Biochemist: The target is cytochrome b5 from Corynebacterium, a member of a family of small heme proteins that carry electrons. The binder is a 69-residue helical minibinder. It covers a patch where greasy side chains and a proline sit among several acidic ones, so both hydrophobic and positively charged residues could find partners there. These are the sequences, numbered from the first residue of each chain.
Target: MPPNPNVGDATKLERTFTQEELSIIEDRTFTMEEVAEHNGADGKDAYVVVNDVVYDVSNIPSWVRGMHHGVKAGTDATDQFVNSTHDSKTLEKLTVVGGVEP
Starting binder: QAPRPLGPMTPEELATLQRLADDTVQALQDFIAARNSPAGRAEAEAPQQRFLLALIRLRLFIRKRRRAA

In silico complex, binder last:
């Protein structure tokens, strides 16, 4: 298969956030245990983490199906995103719901 | 409510603070280098965003310590 230039390119983690998104990242924080509660099961929302930012992906199941090895909601998907065909524009379309607690 | 005194840092907390500080310094250095490059403003946007996020993460670290105290 022809190589996709997005695959393995960590620079695609570099997206621009709006001021509202930056405020949400600072104001609403999650531990990874809390992120795991949003795993899409039993009517729960589905969240993923990319580059320490928490995204709501409940309504975008194709986003996770297009990634190498599949991404499970409730997990840190940073490496899976880097190794996917997605680019930074894909992240910019997602709803930011918070930041990962350092 | 009055802030409580912060206790001593654990080795894990100190390591986290060191990483956050290093990330902040690196992002600032990258931003300055990008602004001084021939491409200028366009190359500076990504390191500027990394710098802003690194500062947010430092504030979150401090807030976490204050809540735990």
């Amino acid at each position: 298969m022809p190589p996709n230039p997005n695959v393995g390119d960590a620079t695609k983690l570099e997206r621009t956030f709006t001021q509202e998104e930056l405020s949400i990242i600072e104001d609403r924080t999650f531990t990874m245990e809390e992120v795991a509660e949003h795993n899409g099961a039993d009517g729960k929302d589905a969240y993923v983490v990319v580059n320490d930012v928490v995204y709501d992906v409940s309504n975008i199941p194709s986003w996770v199906r297009g990634m190498h090895h599949g991404v499970k909601a409730g997990t840190d998907a940073t490496d899976q995103f880097v190794n996917s065909t997605h680019d930074s524009k894909t992240l910019e379309k997602l709803t930011v719901v918070g930041g990962v607690e350092p | 409510q009055a802030p409580r005194p912060l206790g001593p840092m654990t080795p894990e907390e100190l390591a986290t603070l060191q990483r956050l500080a290093d990330d902040t310094v690196q992002a600032l250095q990258d931003f300055i280098a990008a602004r001084n490059s021939p491409a200028g403003r366009a190359e500076a946007e990504a390191p500027q965003q990394r710098f802003l996020l690194a500062l947010i993460r430092l504030r979150l670290f401090i807030r976490k310590r204050r809540r735990a105290a």

Structural biologist: Nothing here has been measured in a lab. The structures are computed, and each effect is called from how a structure prediction model rates the interface, so whether any design really binds is unknown.

In the starting model, the binder's second helix does most of the work. Its Leu53 and Ile56 cover the target's Leu22, with Leu53 also on Phe17, and its Leu60 sits on Glu26, Thr29 and Pro102. Around them, binder Arg50, Arg57 and Arg59 form salt bridges with target Glu14, Asp52 and Glu26.

Biochemist: Round one is L20I + L60F + R63E. What happens?

Structural biologist: It ranks lower, so the start stays the best design so far. Phe60 keeps Leu60's contacts with the target's Glu26, Thr29 and Pro102, and Ile20, on the first helix, now rests on Pro102. The clear loss is at 63, where Arg63's side chain had hydrogen-bonded to the backbone of target Glu26 and Glu63 has no lasting contact. A likely reason is that Glu63 puts negative charge near an acidic residue.

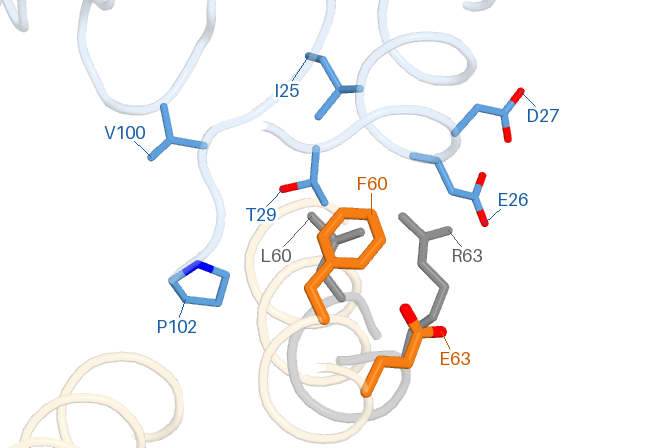
Close-up of L60F and R63E, with old side chains gray, new ones orange and the target's residues blue, including Glu26, Thr29 and Pro102. Throughout, dashed lines are the polar contacts of just the one model drawn; the discussion ignores those that don't recur across predictions.

Biochemist: Next, L52W + L60F + F61Y, again on the start.

Structural biologist: The calculation strongly disfavors it, and the start is kept. The model no longer settles on a placement for the binder, so there are no new contacts to read. Before the edit, Leu60 was well packed, while Leu52 and Phe61 only grazed the target's Leu22 and Pro102. Trp52 is much bulkier than leucine and may not fit, but the three edits can't be separated.

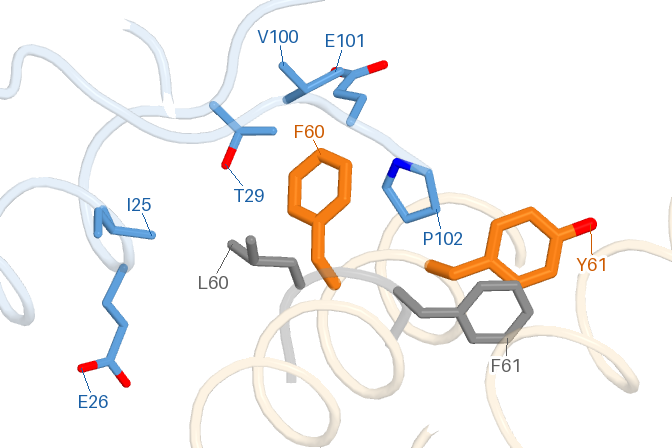
Close-up of L60F and F61Y near the target's Glu26, Thr29 and Pro102.

Biochemist: Then A46M + I56T + L60Y + K64L?

Structural biologist: Predicted binding is far weaker, and the start remains the best. Again there is no dependable pose. I56T and L60Y put polar groups where Ile56 covered the target's Leu22 and Glu26 and Leu60 covered Thr29 and Pro102. K64L removes a positive charge beside target Glu101. Losing greasy surface and charge together plausibly hurts, though no single edit can be blamed.

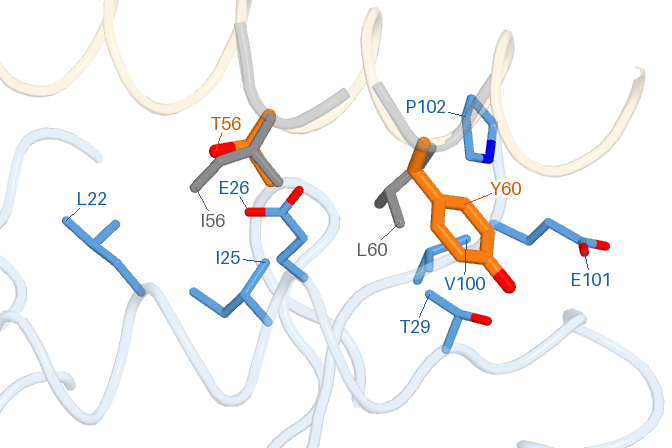
Close-up of L60Y and I56T, laid onto the earlier design's pose, with the target's Leu22, Glu26, Thr29 and Pro102.

Biochemist: The next set is G40A + L53R + I56R + R66M.

Structural biologist: This is computed to be strongly unfavorable, so the start carries on. Gly40, in the loop, and Arg66 had no lasting contact with the target. Leu53 and Ile56 did, on Phe17, Leu22 and Glu26. The probable trouble is two charged side chains placed against greasy Phe17 and Leu22. The predicted pose is lost, so this stays an inference.

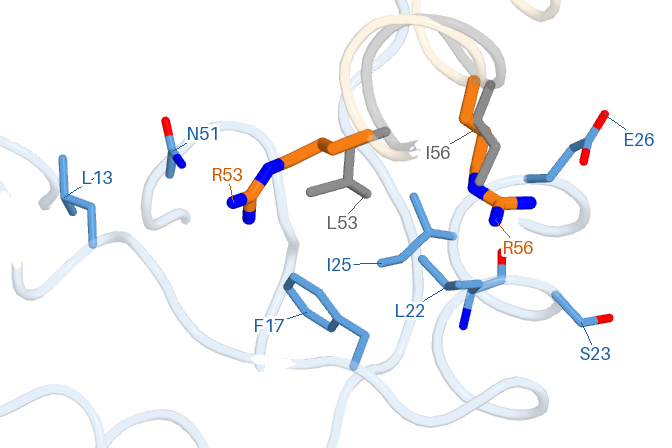
Close-up of I56R and L53R, laid onto the earlier design's pose, with the target's Phe17, Leu22 and Glu26.

Biochemist: And L52A + L53A + R57H?

Structural biologist: It ranks far lower, and the start is still the best. Alanine at 52 and 53 leaves little side chain to cover the target's Leu22 and Phe17. Arg57 had been busy, with a salt bridge to Asp52, packing on Pro102 and a side-chain hydrogen bond to the backbone of Val100. The binder's placement is uncertain once more, and lost hydrophobic bulk is one likely cause.

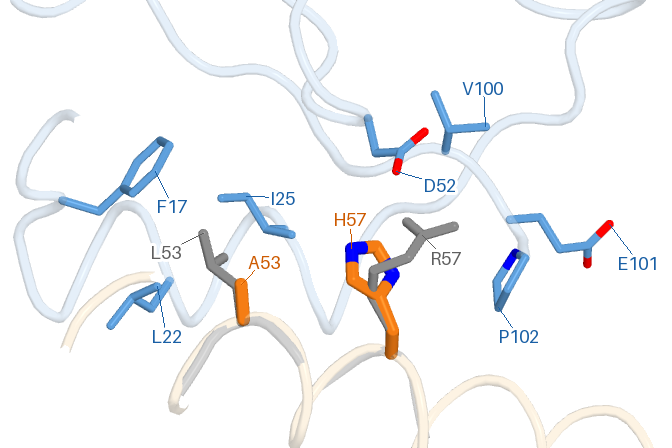
Close-up of R57H and L53A, laid onto the earlier design's pose, with the target's Phe17, Leu22, Asp52 and Pro102.

Biochemist: Now A21I + A46M + Q49N.

Structural biologist: This set is predicted to be beneficial, and all three edits are carried forward. Met46 reaches the target's Arg15 as well as Glu14, which Ala46 touched alone. Asn49 keeps the side-chain hydrogen bond to the backbone of Phe17 and packs on Phe17 as well as Thr16. Leu53, unchanged, adds Ile25. Ile21, on the first helix, has no lasting contact with the target. Methionine's longer side chain probably explains the wider reach at 46, but the gain belongs to the set.

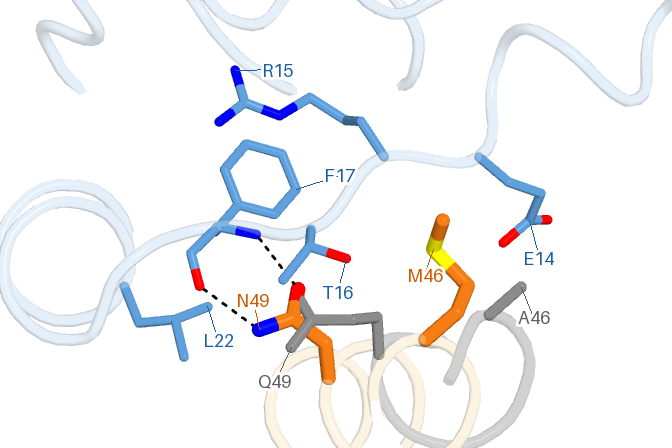
Close-up of Q49N and A46M beside the target's Glu14, Arg15, Thr16 and Phe17.

Biochemist: On that new best, A27G + N49Q + L53S?

Structural biologist: The calculation strongly disfavors it, and none of it is kept. N49Q restores the starting residue, which the earlier model tolerated, so it is unlikely to explain so large a drop by itself. L53S swaps a greasy side chain on the target's Phe17, Leu22 and Ile25 for a small polar one, a plausible cause. A27G may also matter, since glycine loosens helices. With no settled pose, the shares stay unknown.

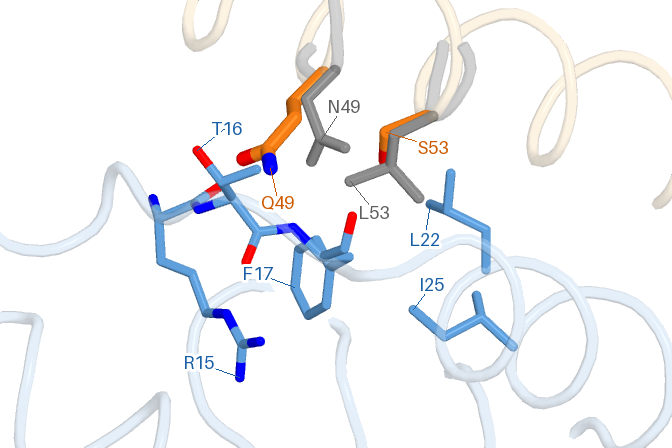
Close-up of N49Q and L53S, laid onto the earlier design's pose, with the target's Thr16, Phe17, Leu22 and Ile25.

Biochemist: What about R59G + L60Y + K64H?

Structural biologist: Predicted binding is weaker, so the best design so far is unchanged. This time the pose holds. Gly59 can't make Arg59's salt bridge with target Glu26, and His64 loses Lys64's contacts with Glu101 and Pro102. Tyr60 trades Glu26 for Glu101 while keeping Thr29 and Pro102. Arg63 also lets go of the backbone of Glu26. Less positive charge near two acidic residues is the likeliest reason.

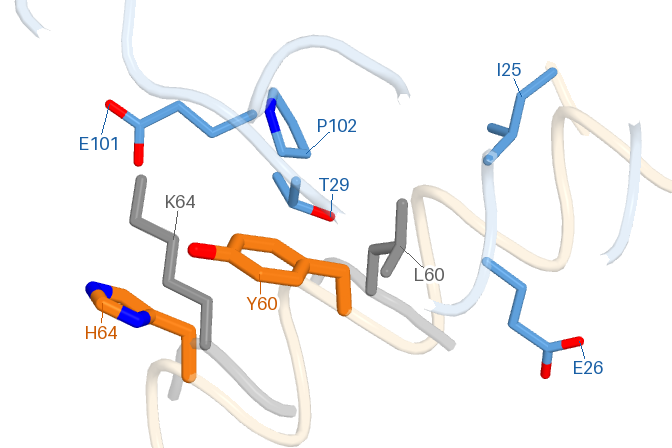
Close-up of L60Y and K64H beside the target's Glu26, Thr29, Glu101 and Pro102.

Biochemist: Next come L14R + T16L + E43A + L60I.

Structural biologist: It ranks higher, and all four edits join the best design. Leu16, on the first helix, now packs on the target's Pro102, which Thr16 merely brushed, and neighboring Leu20 joins it. Ile60 holds the same three residues as Leu60. Lys64 gives up its bond to the backbone of Pro102 but gains a salt bridge with Glu101. Arg14 and Ala43 have no lasting contact with the target. More greasy cover over Pro102 may help, though the edits were only tested together.

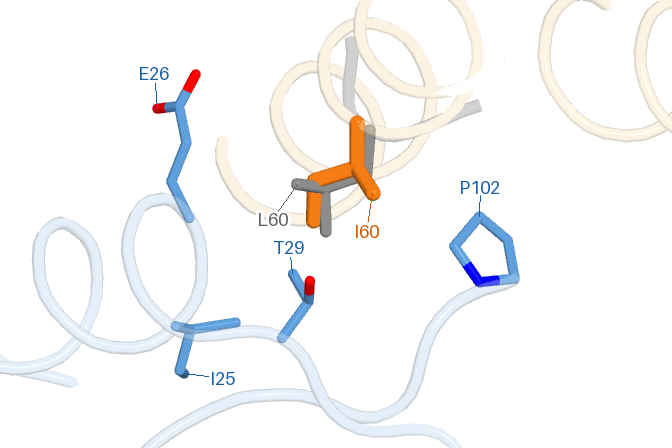
Close-up of L60I beside the target's Ile25, Glu26, Thr29 and Pro102.

Biochemist: Then M46W + L52M + R59N?

Structural biologist: It is computed to be unfavorable, and the best design stays put. Trp46 keeps Glu14 and Arg15 and even adds a hydrogen bond to Glu14, yet Arg50 loses its salt bridge with that same residue. Met52 has a looser hold on the target's Leu22 than Leu52 had. Asn59 replaces a salt bridge to Glu26 with a hydrogen bond, and the lost charge there is a reasonable suspect.

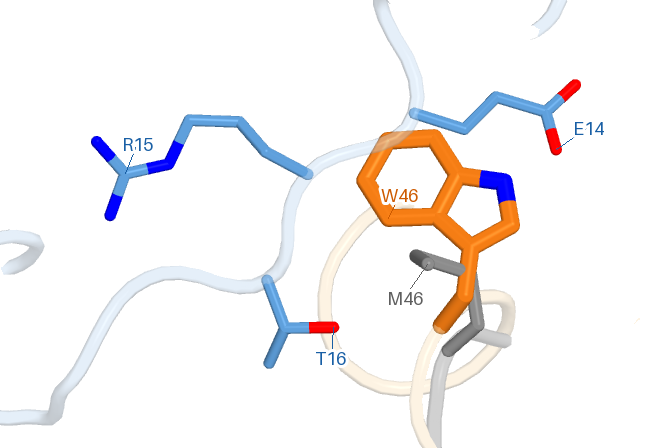
Close-up of M46W beside the target's Glu14, Arg15 and Thr16.

Biochemist: R50Q + L52M + I56V + R57I removes two arginines at once.

Structural biologist: Yet it is predicted to be neutral, so the best design so far is retained. Gln50 swaps the salt bridge with Glu14 for a side-chain hydrogen bond to the backbone of Arg15. Ile57 keeps only Pro102, losing Asp52 and Val100. Met52 still covers Leu22, and Val56 still covers Leu22 and Glu26. Perhaps the preserved greasy contacts make up for the lost charges.

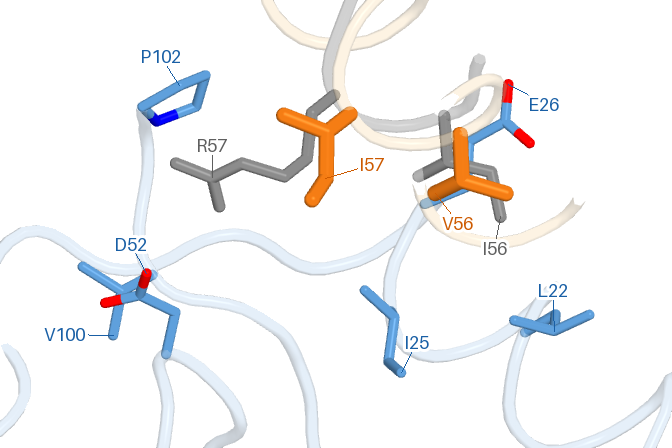
Close-up of I56V and R57I beside the target's Leu22, Glu26, Asp52 and Pro102.

Biochemist: How does L52F + R59V + K64G do?

Structural biologist: It ranks far lower, and nothing is adopted. Phe52 still sits on the target's Leu22, but Val59 scarcely meets Glu26 and Gly64 drops Glu101 entirely. The damage spreads, as Leu20 leaves Pro102 and Arg57 loses Pro102 and the backbone of Val100. Two positive charges facing acidic residues are gone, which probably contributes.

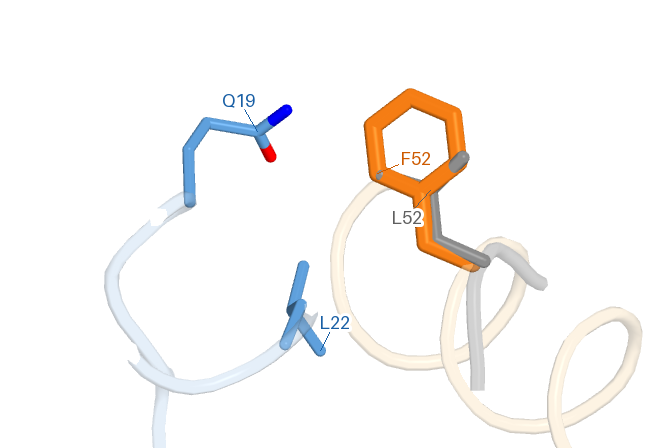
Close-up of L52F beside the target's Gln19 and Leu22.

Biochemist: And L53Y + F61L + R63Y?

Structural biologist: The set is predicted to be strongly deleterious, and the best design is kept. The contacts don't explain it. Tyr53 holds Phe17, Leu22 and Ile25, and adds Val53 and a side-chain hydrogen bond to the backbone of Asn51, all on the target. Tyr63 packs on Glu26 and hydrogen-bonds to it, and Leu61 grazes Pro102 as Phe61 did. A longer contact list is no guarantee of a better prediction.

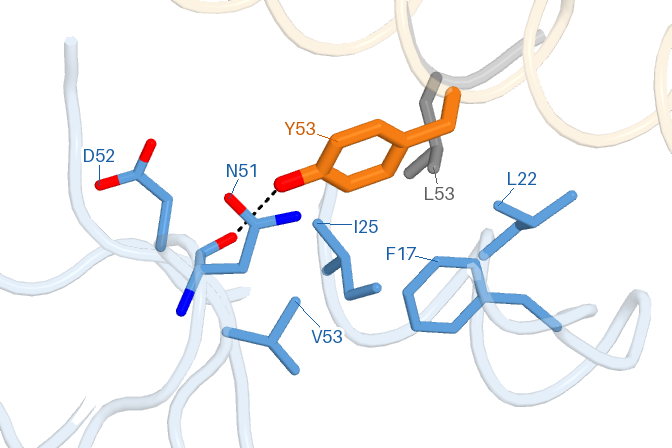
Close-up of L53Y beside the target's Phe17, Leu22, Ile25, Asn51 and Val53.

Biochemist: L16T + M46A + N49Q + I60L puts four starting residues back.

Structural biologist: Predicted binding is weaker, so the four newer residues stay. Thr16 loses the target's Pro102, Ala46 loses Arg15, and Gln49 loses its packing on Phe17 but keeps the bond to that residue's backbone. Leu60 matches Ile60's contacts. The reduced hydrophobic cover fits the drop, and it suggests that some or all of these four residues earn their place.

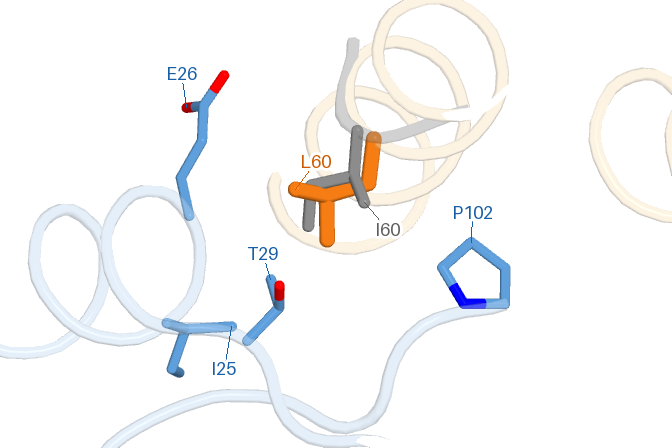
Close-up of I60L beside the target's Ile25, Glu26, Thr29 and Pro102.

Biochemist: Now M46L + R50L + I56L, three leucines.

Structural biologist: The calculation sees essentially no change, and the best design stays as it is. Leu46 covers Glu14 and Arg15 just as Met46 did, and Leu56 matches Ile56 on Leu22 and Glu26. Leu50 packs on Glu14 but can't form Arg50's salt bridge. That bridge seems dispensable here, as it did with Gln50.

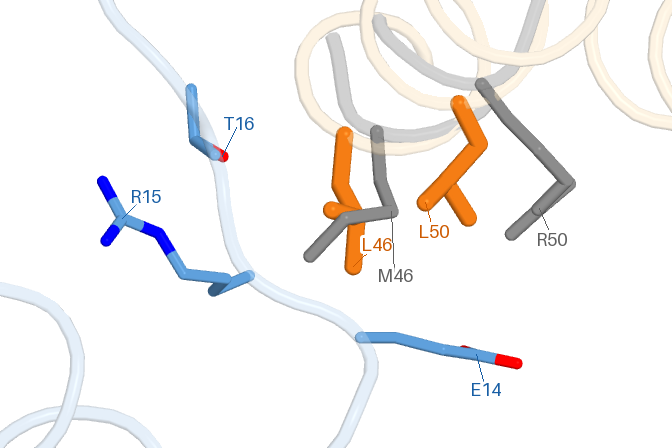
Close-up of M46L and R50L beside the target's Glu14, Arg15 and Thr16.

Biochemist: Next, L16R + L20F + R57F.

Structural biologist: It is computed to be strongly unfavorable, and the edits are dropped. Arg16 and Phe20 both still touch the target's Pro102. Phe57 keeps Asp52 and gains Ile25 and Gly99, but loses Arg57's salt bridge, Pro102 and the backbone of Val100. Losing that bridge can't be the whole story, because Ile57 lost it too in a neutral set. Phenylalanine's bulk may add to the harm.

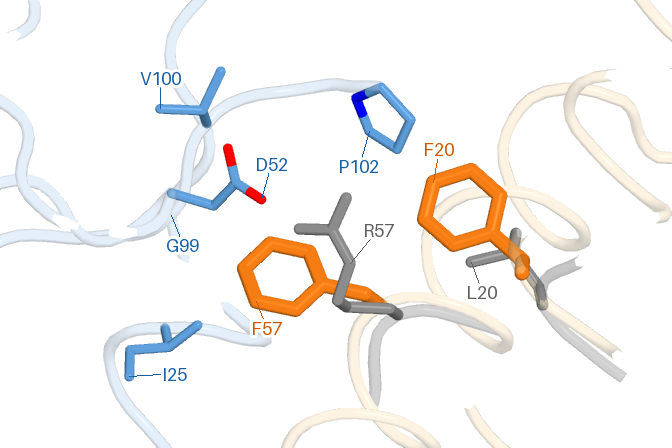
Close-up of R57F and L20F beside the target's Ile25, Asp52, Gly99 and Pro102.

Biochemist: And E45V + R50M + L53A + F61E?

Structural biologist: It ranks far lower, and the best design so far stands. The binder's placement becomes unreliable. Other uncharged residues at 50 were tolerated, so R50M is a weaker suspect. L53A strips greasy bulk from the target's Phe17, Leu22 and Ile25, and F61E puts a negative charge on a patch already rich in acids. Either could be responsible.

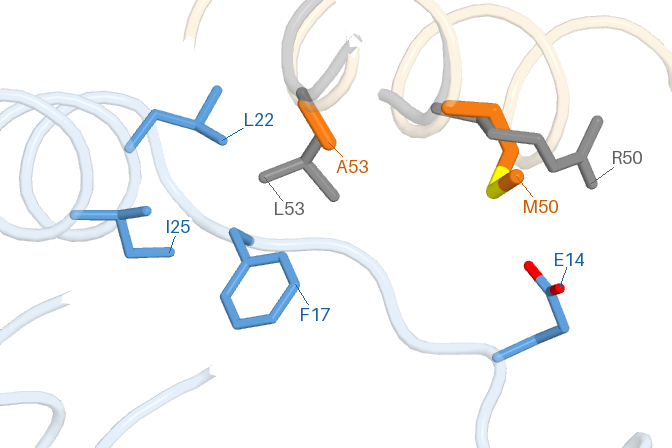
Close-up of L53A and R50M, laid onto the earlier design's pose, with the target's Glu14, Phe17, Leu22 and Ile25.

Biochemist: So which design comes out on top?

Structural biologist: The one carrying A21I + A46M + Q49N and L14R + T16L + E43A + L60I. It is predicted to be far better than the start.
Best binder: QAPRPLGPMTPEERALLQRLIDDTVQALQDFIAARNSPAGRAAAEMPQNRFLLALIRLRIFIRKRRRAA

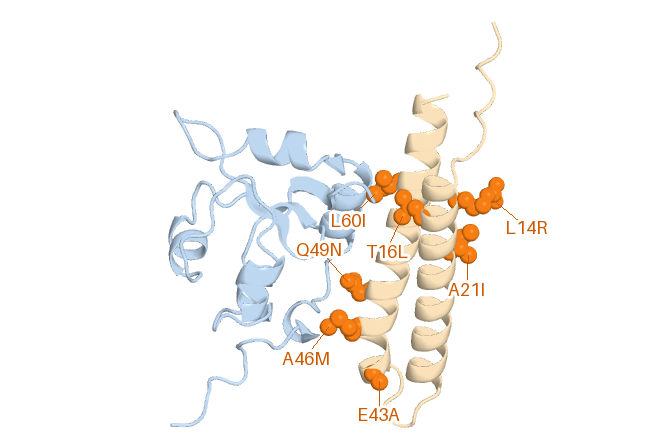
The whole complex, with the target pale blue, the binder pale orange and the side chains that differ from the start as orange spheres.

Biochemist: What does this target want from a binder?

Structural biologist: The predictions favor a greasy ridge on the second helix. Leu53 is its most consistent member, since every set that replaced it, with Arg, Ala, Ser or Tyr, fell far, though it was never changed alone. At 56, Ile, Val and Leu all serve, while Thr and Arg appeared only in failing sets. At 60, Ile or Leu looks safer than Phe or Tyr. Position 52 suits Leu and sometimes Met.

At the edges, Met or Leu at 46 covers Glu14 and Arg15, and Asn49 is favored over Gln, within sets. Leu16 and Leu20 together cover Pro102.

Positive charge suits the acidic rim, most of all at 59, 63 and 64, where every replacement came in a losing set. Arg50 and Arg57 look more negotiable: Gln or Leu at 50 and Ile at 57 appeared in neutral sets.

Avoid polar or charged residues against Phe17 and Leu22, and added negative charge near Glu26. Leave Phe61 alone too, since each set that changed it fell far, for reasons its slight contact doesn't reveal.